Designing a nanobody against MsrA

The surface this nanobody covers is made mostly of helices and loops, with greasy side chains, charged groups and exposed backbone lying close together. It belongs to peptide methionine sulfoxide reductase MsrA from Maricaulis maris. Every structure and change in binding described here is a computer prediction, not a laboratory observation.

Target sequence: MSDPIWKSRIIPAEQALPGRADALSPTTSHAITGREIKADTPEGMQEIFLGLGCFWGAERLFWETDGVWHTAVGYGGGTTPNPTYQETCSGATGHAELVRVVFDPEMLSLDQVLKIFWEGHDPTQGMRQGNDRGTQYRSAIYATTPEQLVAAHDAAARYQAELDGAGLGTITTEIVKAGPFYYAEDEHQQYLARNPSGYCGIGGTGVVCPIGRHAPT

Starting nanobody: QGQLVESGGGLVQPGGSLRLSCADAGDTGKYRTMAWYRQAPGKERELVARINYFGDAKYADFVKGRFTISRDNAKSTLYLQMNSLKPEDTAMYYCARRGGLMRRPDEYDYWGQGTRVTVSA

This is the structural model for those sequences.
Amino acid sequence: MSDPIWKSRIIPAEQALPGRADALSPTTSHAITGREIKADTPEGMQEIFLGLGCFWGAERLFWETDGVWHTAVGYGGGTTPNPTYQETCSGATGHAELVRVVFDPEMLSLDQVLKIFWEGHDPTQGMRQGNDRGTQYRSAIYATTPEQLVAAHDAAARYQAELDGAGLGTITTEIVKAGPFYYAEDEHQQYLARNPSGYCGIGGTGVVCPIGRHAPT
Amino acid sequence: QGQLVESGGGLVQPGGSLRLSCADAGDTGKYRTMAWYRQAPGKERELVARINYFGDAKYADFVKGRFTISRDNAKSTLYLQMNSLKPEDTAMYYCARRGGLMRRPDEYDYWGQGTRVTVSA
């Protein structure tokens, strides 16, 4: 199914590609840390799944952030089990491109992770990010705990108020409990570290995301 | 990878004050944790204070409210305001910055050459 409508509307589950039973092979190690790509979240740390356009640039944004312990890229939020990159790019899986972010809340709070998320892309663009058009590029927050889900909704409300003040659009970010996460192919993991001449065109609105209640008066 | 340059050290009387500065010429200061460490003669280097990009600061117990770490992200500059100085504070003071990657909390990738603080008894 390469119907162009699925570039602008999430494909219904009954029309999504069938995928496959077997997961893609994990990478042997993270290009920056040497850690296993499928490393479990350590006790005391949190994980969250974030879509903010092309996951090459999204992953770099987070591995460059102190307090982030691990990153990996993959697919989620759609229907097709164990999808490929090519299937996801067709629009026929329903998945977003995601970064798995594992962070140490003693060094980097959830609200700080969300501030980086909101400021790192334009969350008002629906089924695109910049020049990247397709449902796989949608803004998304897939929370792994109820506390994360509440914090994500609260942060979205605060950021929407700032966007309104700047005369910008309405947040289109999908904010829900995380479903399955499917790791992407080896060649996509830490792509911009392995390919220094590569690029990914994600960029923010220029609007600052406040943390907490209010800036001091 | 950037270069850290400390300044503001000197000789001061007990109870006096100094303000240390650290210029980070190789980094815009984005999303990186910065810290002050010190090393007295014959002792191991020890954390004084650290501050993340968002302004969250943590202090060593011996600081006891006497020092304030701050940063100016626009100027890529780290500060340490040191008040009520004691002879025990005599040390070389080092600025440090993390590389922004998945590091252990006490691991810093970039270090300055240090600035000397002497508190005469």

Residues are numbered sequentially along each chain, not by an antibody scheme. At the start, CDR1 rests Tyr31 against the target's Leu61, Thr65 and Ile116. CDR2 sets Phe54 among the target's Leu108, Gln112, Lys115, Ile116 and Ile211, and CDR3 reaches the target's Ile32, Trp63, Asp66 and Trp69. Each step alters the best design so far, called the current lead, and is compared with it.

What happens when CDR3 takes the swaps L101A/M102R? Predicted affinity rises sharply, and this becomes the current lead. Leu101 lay against the target's Ile32 and Trp63, while the smaller Ala101 keeps Trp63 and adds a backbone hydrogen bond with it. Met102 touched the target's Trp69, whereas Arg102 forms a salt bridge with target Asp66 and bonds through its backbone to target Arg35. The binder's Gly100 also gains a backbone bond with target Glu64. The loop seems to settle closer, though neither swap can be credited alone.

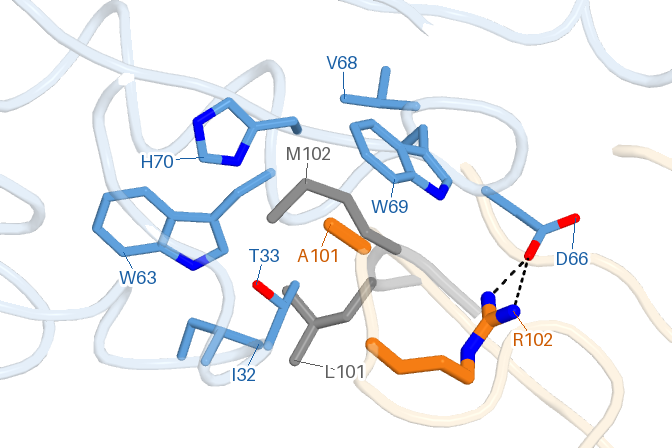
L101A/M102R near target Ile32, Trp63, Asp66 and Trp69, with old side chains gray, new ones orange and target residues blue. In every panel, a dashed line is a polar contact in that particular model; the description keeps to bonds found in a majority of the models.

How does D109A, farther along CDR3, fare? The variant is predicted to bind far more weakly and is dropped. Asp109 has no steady contact with the target, yet with alanine there the nanobody cannot be placed reliably. Interface contacts do not explain this, but the aspartate may support the loop's own shape.

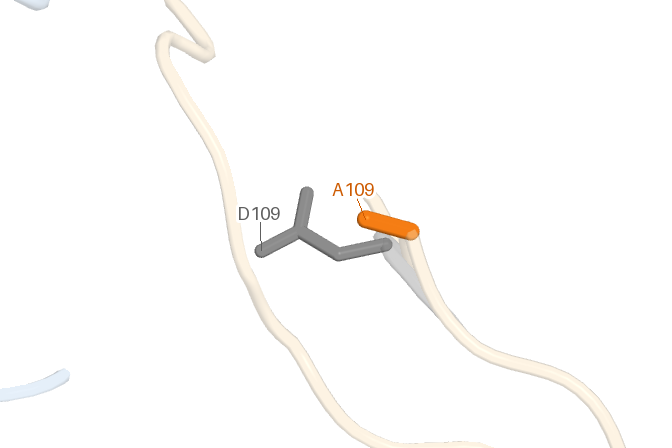
D109A laid onto the earlier design's pose, with no target residue close enough to draw.

What does G100H do in the middle of CDR3? Predicted affinity falls steeply. Gly100 bonds backbone to backbone with the target's Glu64, and the histidine variant has no dependable binding position. A ring may be too bulky where the chains run so close, or the loop may need glycine's flexibility.

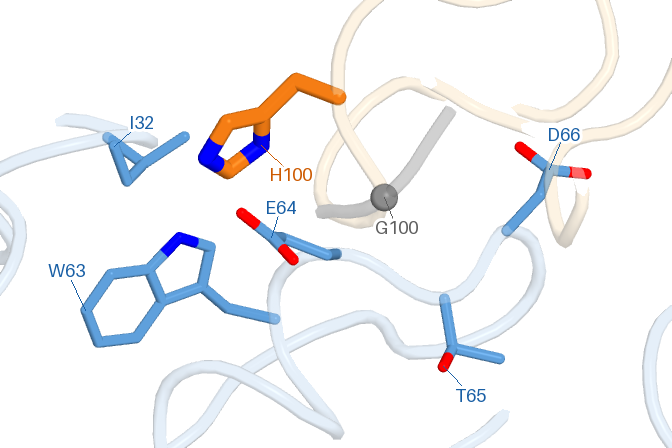
G100H laid onto the earlier design's pose, near target Trp63, Glu64, Thr65 and Asp66.

And if R102Q puts a neutral amide in CDR3? The design is predicted to bind more weakly. Arg102 paired with the target's Asp66 and bonded to its Arg35, but Gln102 only grazes Arg35. The bond from binder Gly100 to target Glu64 goes too. Glutamine cannot form a salt bridge, which suggests that the positive charge helps anchor the loop.

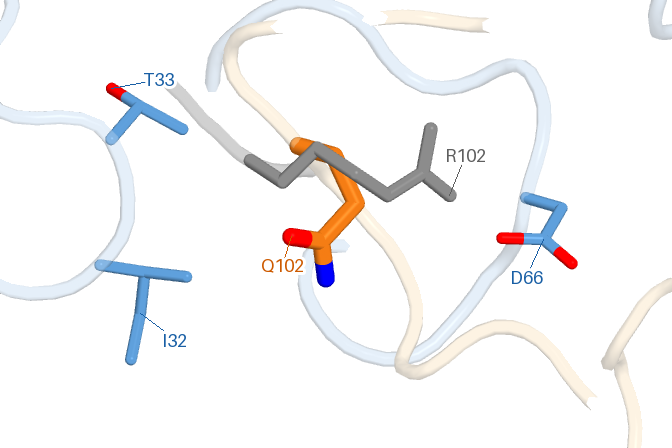
R102Q beside target Ile32, Thr33 and Asp66.

What comes of D56N/R103L, in CDR2 and CDR3 respectively? Predicted affinity falls. Asn56 keeps the hydrogen bond that aspartate made to target Gln112. Arg103 leaned on target Thr33 and bonded to its backbone, whereas Leu103 makes no lasting contact. The binder's Arg102 picks up target Ile32 but loses its bond to Arg35. The contacts point toward position 103, although the step does not separate the swaps.

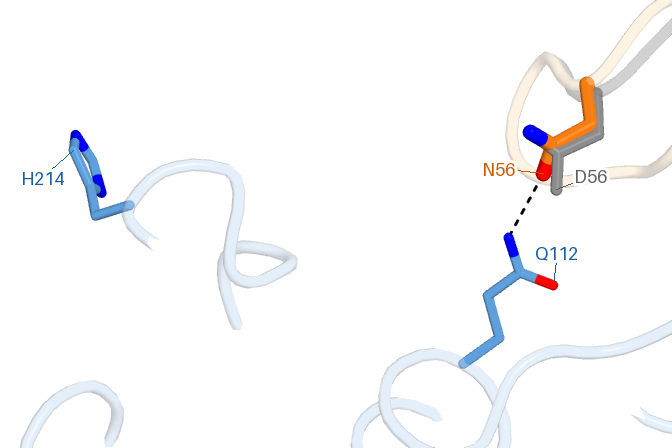
D56N beside target Gln112 and His214.

How does an aromatic ring suit CDR2 in D56Y? This variant is predicted to bind much more weakly. Tyr56 trades the hydrogen bond to target Gln112 for contact with target Glu106 and Met107. The binder's Lys58 gains a salt bridge with Glu106, and its Phe54 reaches target Ile211. These additions apparently do not make up for losing a small polar partner for Gln112.

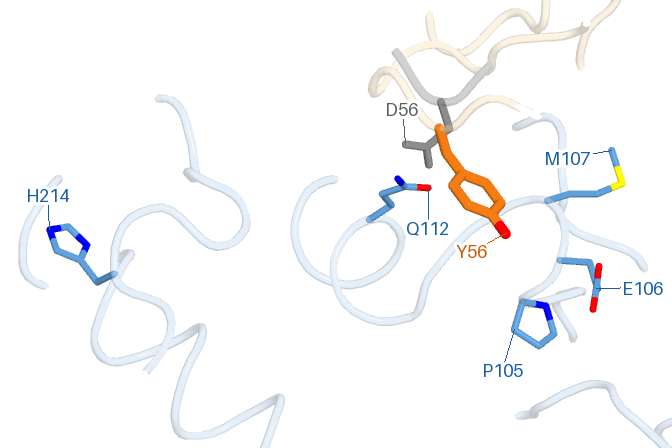
D56Y with target Glu106, Met107 and Gln112.

What about F54Y, which adds a hydroxyl to the CDR2 phenylalanine? Predicted affinity falls a long way. Phe54 nestles among the target's Leu108, Gln112, Lys115 and Ile116, while the tyrosine variant yields no trustworthy complex. The pocket may lack the room or the hydrogen-bonding partner that a buried hydroxyl needs.

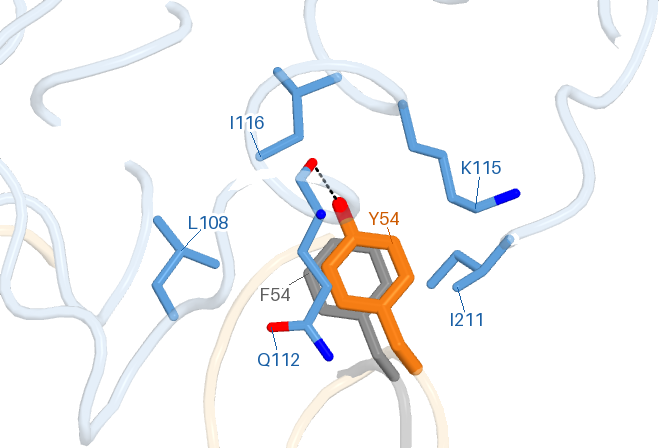
F54Y among target Leu108, Gln112, Lys115, Ile116 and Ile211.

How does CDR3 respond to G100A/R103K? The nanobody is predicted to bind far more weakly. Gly100 bonded to target Glu64 and Arg103 held target Thr33, but the variant's placement is too uncertain to read new contacts. Trouble from the added methyl would agree with G100H, though the shorter lysine could also be responsible.

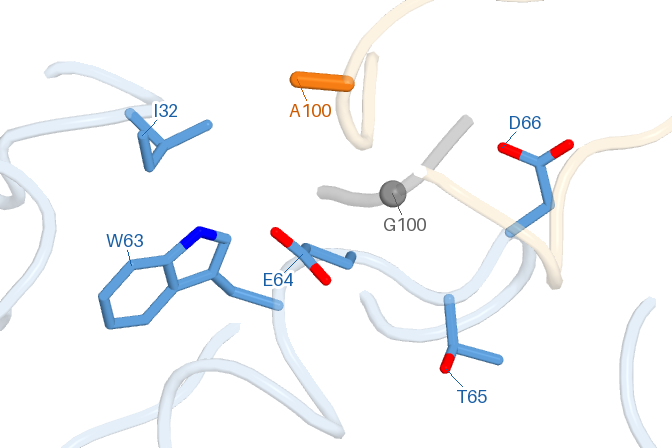
G100A near target Trp63, Glu64, Thr65 and Asp66.

What follows when R98G removes a side chain near the start of CDR3? Predicted affinity rises, and the swap joins the current lead. Arg98 lay against target Asp66 in a salt bridge, whereas Gly98 hardly reaches it. The binder's Thr33 now bonds to Asp66 through its backbone, replacing its earlier hydrogen bond, and Gly100 shifts its backbone bond from target Glu64 to Asp66. Binder Ala101 also meets target Val68. Removing the arginine may let the backbone close around Asp66, which still has Arg102 as a charged partner.

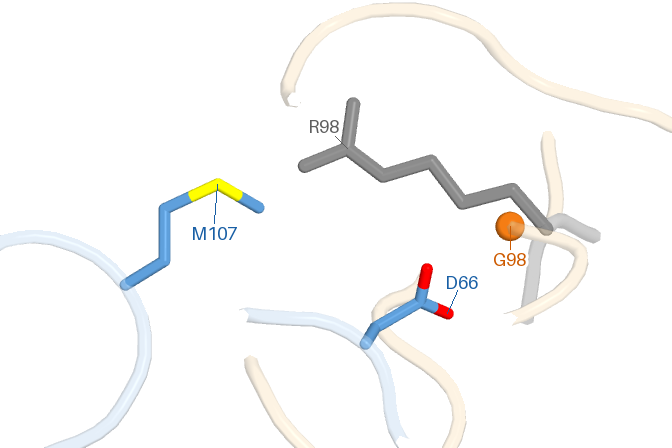
R98G with target Asp66 and Met107.

Where do the CDR3 swaps A101L/P105T take the design? Predicted affinity falls heavily. Ala101 fitted against the target's Trp63 and Val68, and Pro105 against its Met107, but no convincing arrangement emerges for the variant. Leucine, accommodated in the starting design, may crowd the rearranged loop, or losing proline may loosen it.

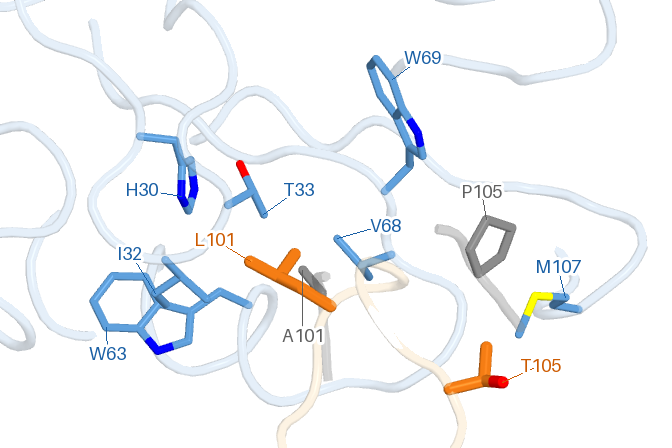
A101L/P105T with target Ile32, Trp63, Val68 and Met107.

What does D109A do when made on the current lead? This time the design is predicted to bind far more tightly, and the swap is kept. Neither Asp109 nor Ala109 steadily touches the target, and binder Ala101 loses its contact with target Val68, so the interface offers no explanation. Only R98G distinguishes this background from the earlier one. Perhaps Asp109 balanced Arg98 within the nanobody and became a liability once that partner was gone.

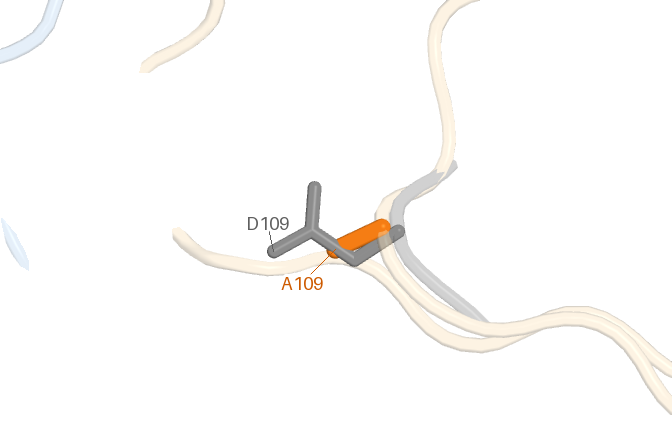
D109A, with no target residue near enough to be shown.

What is the effect of R50L at the edge of CDR2? Predicted affinity stays about level, so the current lead keeps arginine. Arg50 only brushes the target's Glu106 and Met107, while Leu50 sits against Met107. Leucine suits a methionine neighbour, but the contact brings no clear benefit.

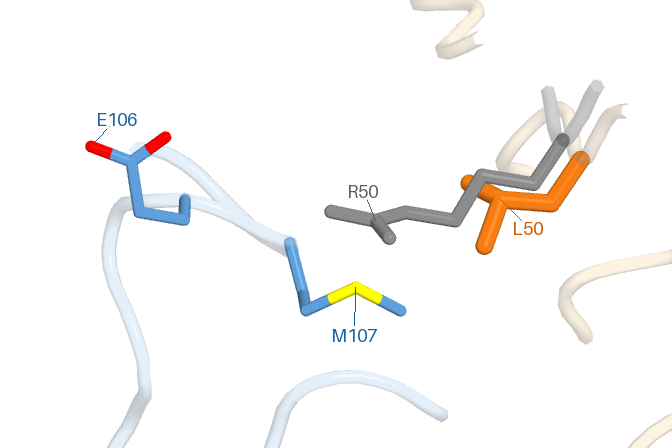
R50L beside target Glu106 and Met107.

How does G99E/A101G play out in CDR3? The pair is predicted to bind much more weakly. Glu99, like the glycine before it, just skims target Asp66. Gly101 keeps the backbone bond with target Trp63 but loses alanine's packing there, and binder Arg102 loses its bond to target Arg35. Repulsion between the acids, the missing methyl, or both could be the cause.

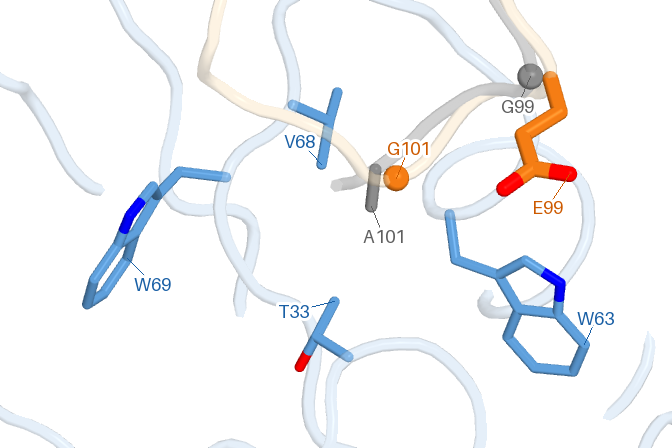
G99E/A101G with target Thr33, Trp63, Val68 and Trp69.

What if F54E brings an acid into CDR2? Predicted affinity falls sharply. Glu54 still touches the target's Gln112 and Lys115 and reaches Ile211, but gives up Leu108 and Ile116. The binder's Asn52 also loses its bond to the backbone of target Met107. A charged group is probably a poor match for this greasy pocket, even with a lysine nearby.

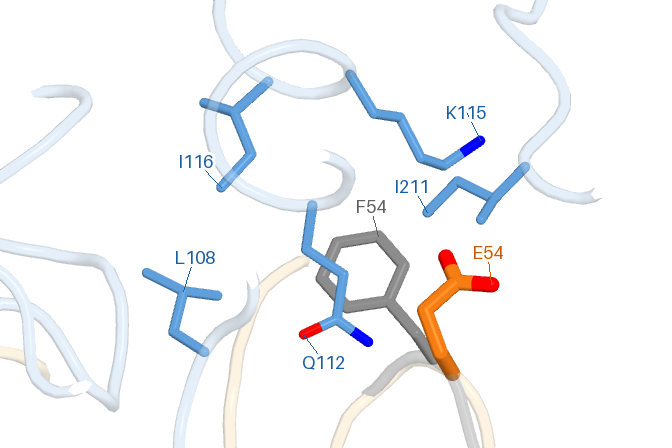
F54E among target Leu108, Gln112, Lys115, Ile116 and Ile211.

And what of an uncharged amide there, with F54Q? The variant is predicted to bind far more weakly. Where Phe54 lay against the target's Leu108 and Ile116, glutamine leaves the nanobody without a well-defined position. Together with tyrosine and glutamate, this suggests that the pocket prefers a wholly nonpolar side chain.

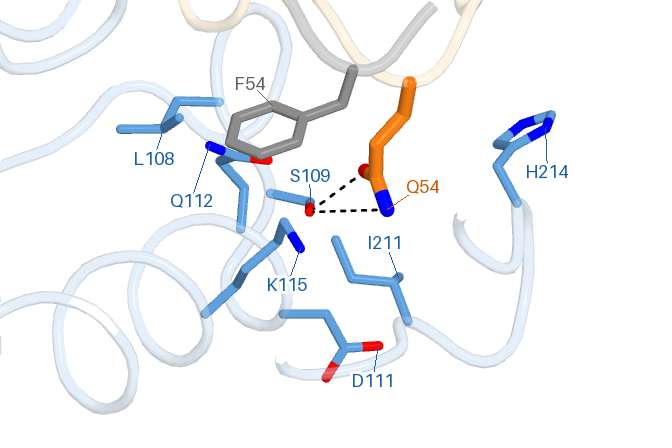
F54Q with target Leu108, Gln112, Lys115 and Ile211.

The best design overall carries R98G/L101A/M102R/D109A and is predicted to bind far more tightly than the starting nanobody, with a confidently modelled interface.

Final nanobody: QGQLVESGGGLVQPGGSLRLSCADAGDTGKYRTMAWYRQAPGKERELVARINYFGDAKYADFVKGRFTISRDNAKSTLYLQMNSLKPEDTAMYYCARGGGARRRPDEYAYWGQGTRVTVSA

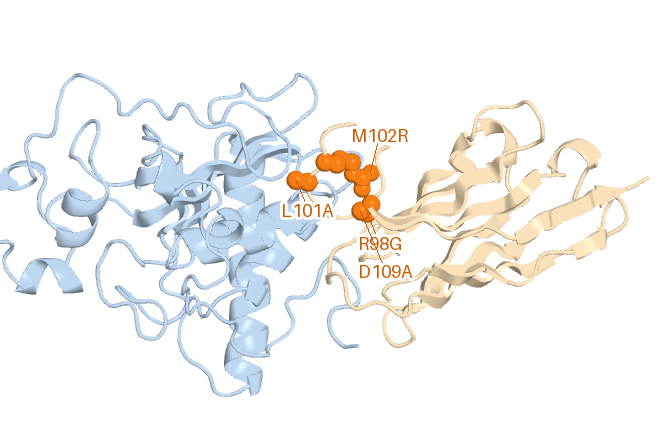
The whole final complex, with the target pale blue, the binder pale orange and side chains that differ from the start as orange spheres.

Against this target, the predictions favor a CDR3 that brings its backbone close to the surface. Glycine at 98 appears to make room, Gly100 bonds to target Asp66, and Ala101 fits against target Trp63. Arginine is favored at 102, where it pairs with Asp66, and probably at 103, where it holds target Thr33. Alanine is favored at 109 alongside Gly98, but not alongside Arg98. In CDR1, which no step varies, Tyr31, Arg32 and Thr33 grip the target's stretch from Glu64 to Asp66.

In CDR2, the predictions favor phenylalanine at 54 against the target's Leu108 and Ile116, flanked by small polar residues at 52 and 56 that bond to target Gln112. They weigh against polar groups at 54, bulky rings at 56 or 100, and loss of the positive charge at 102.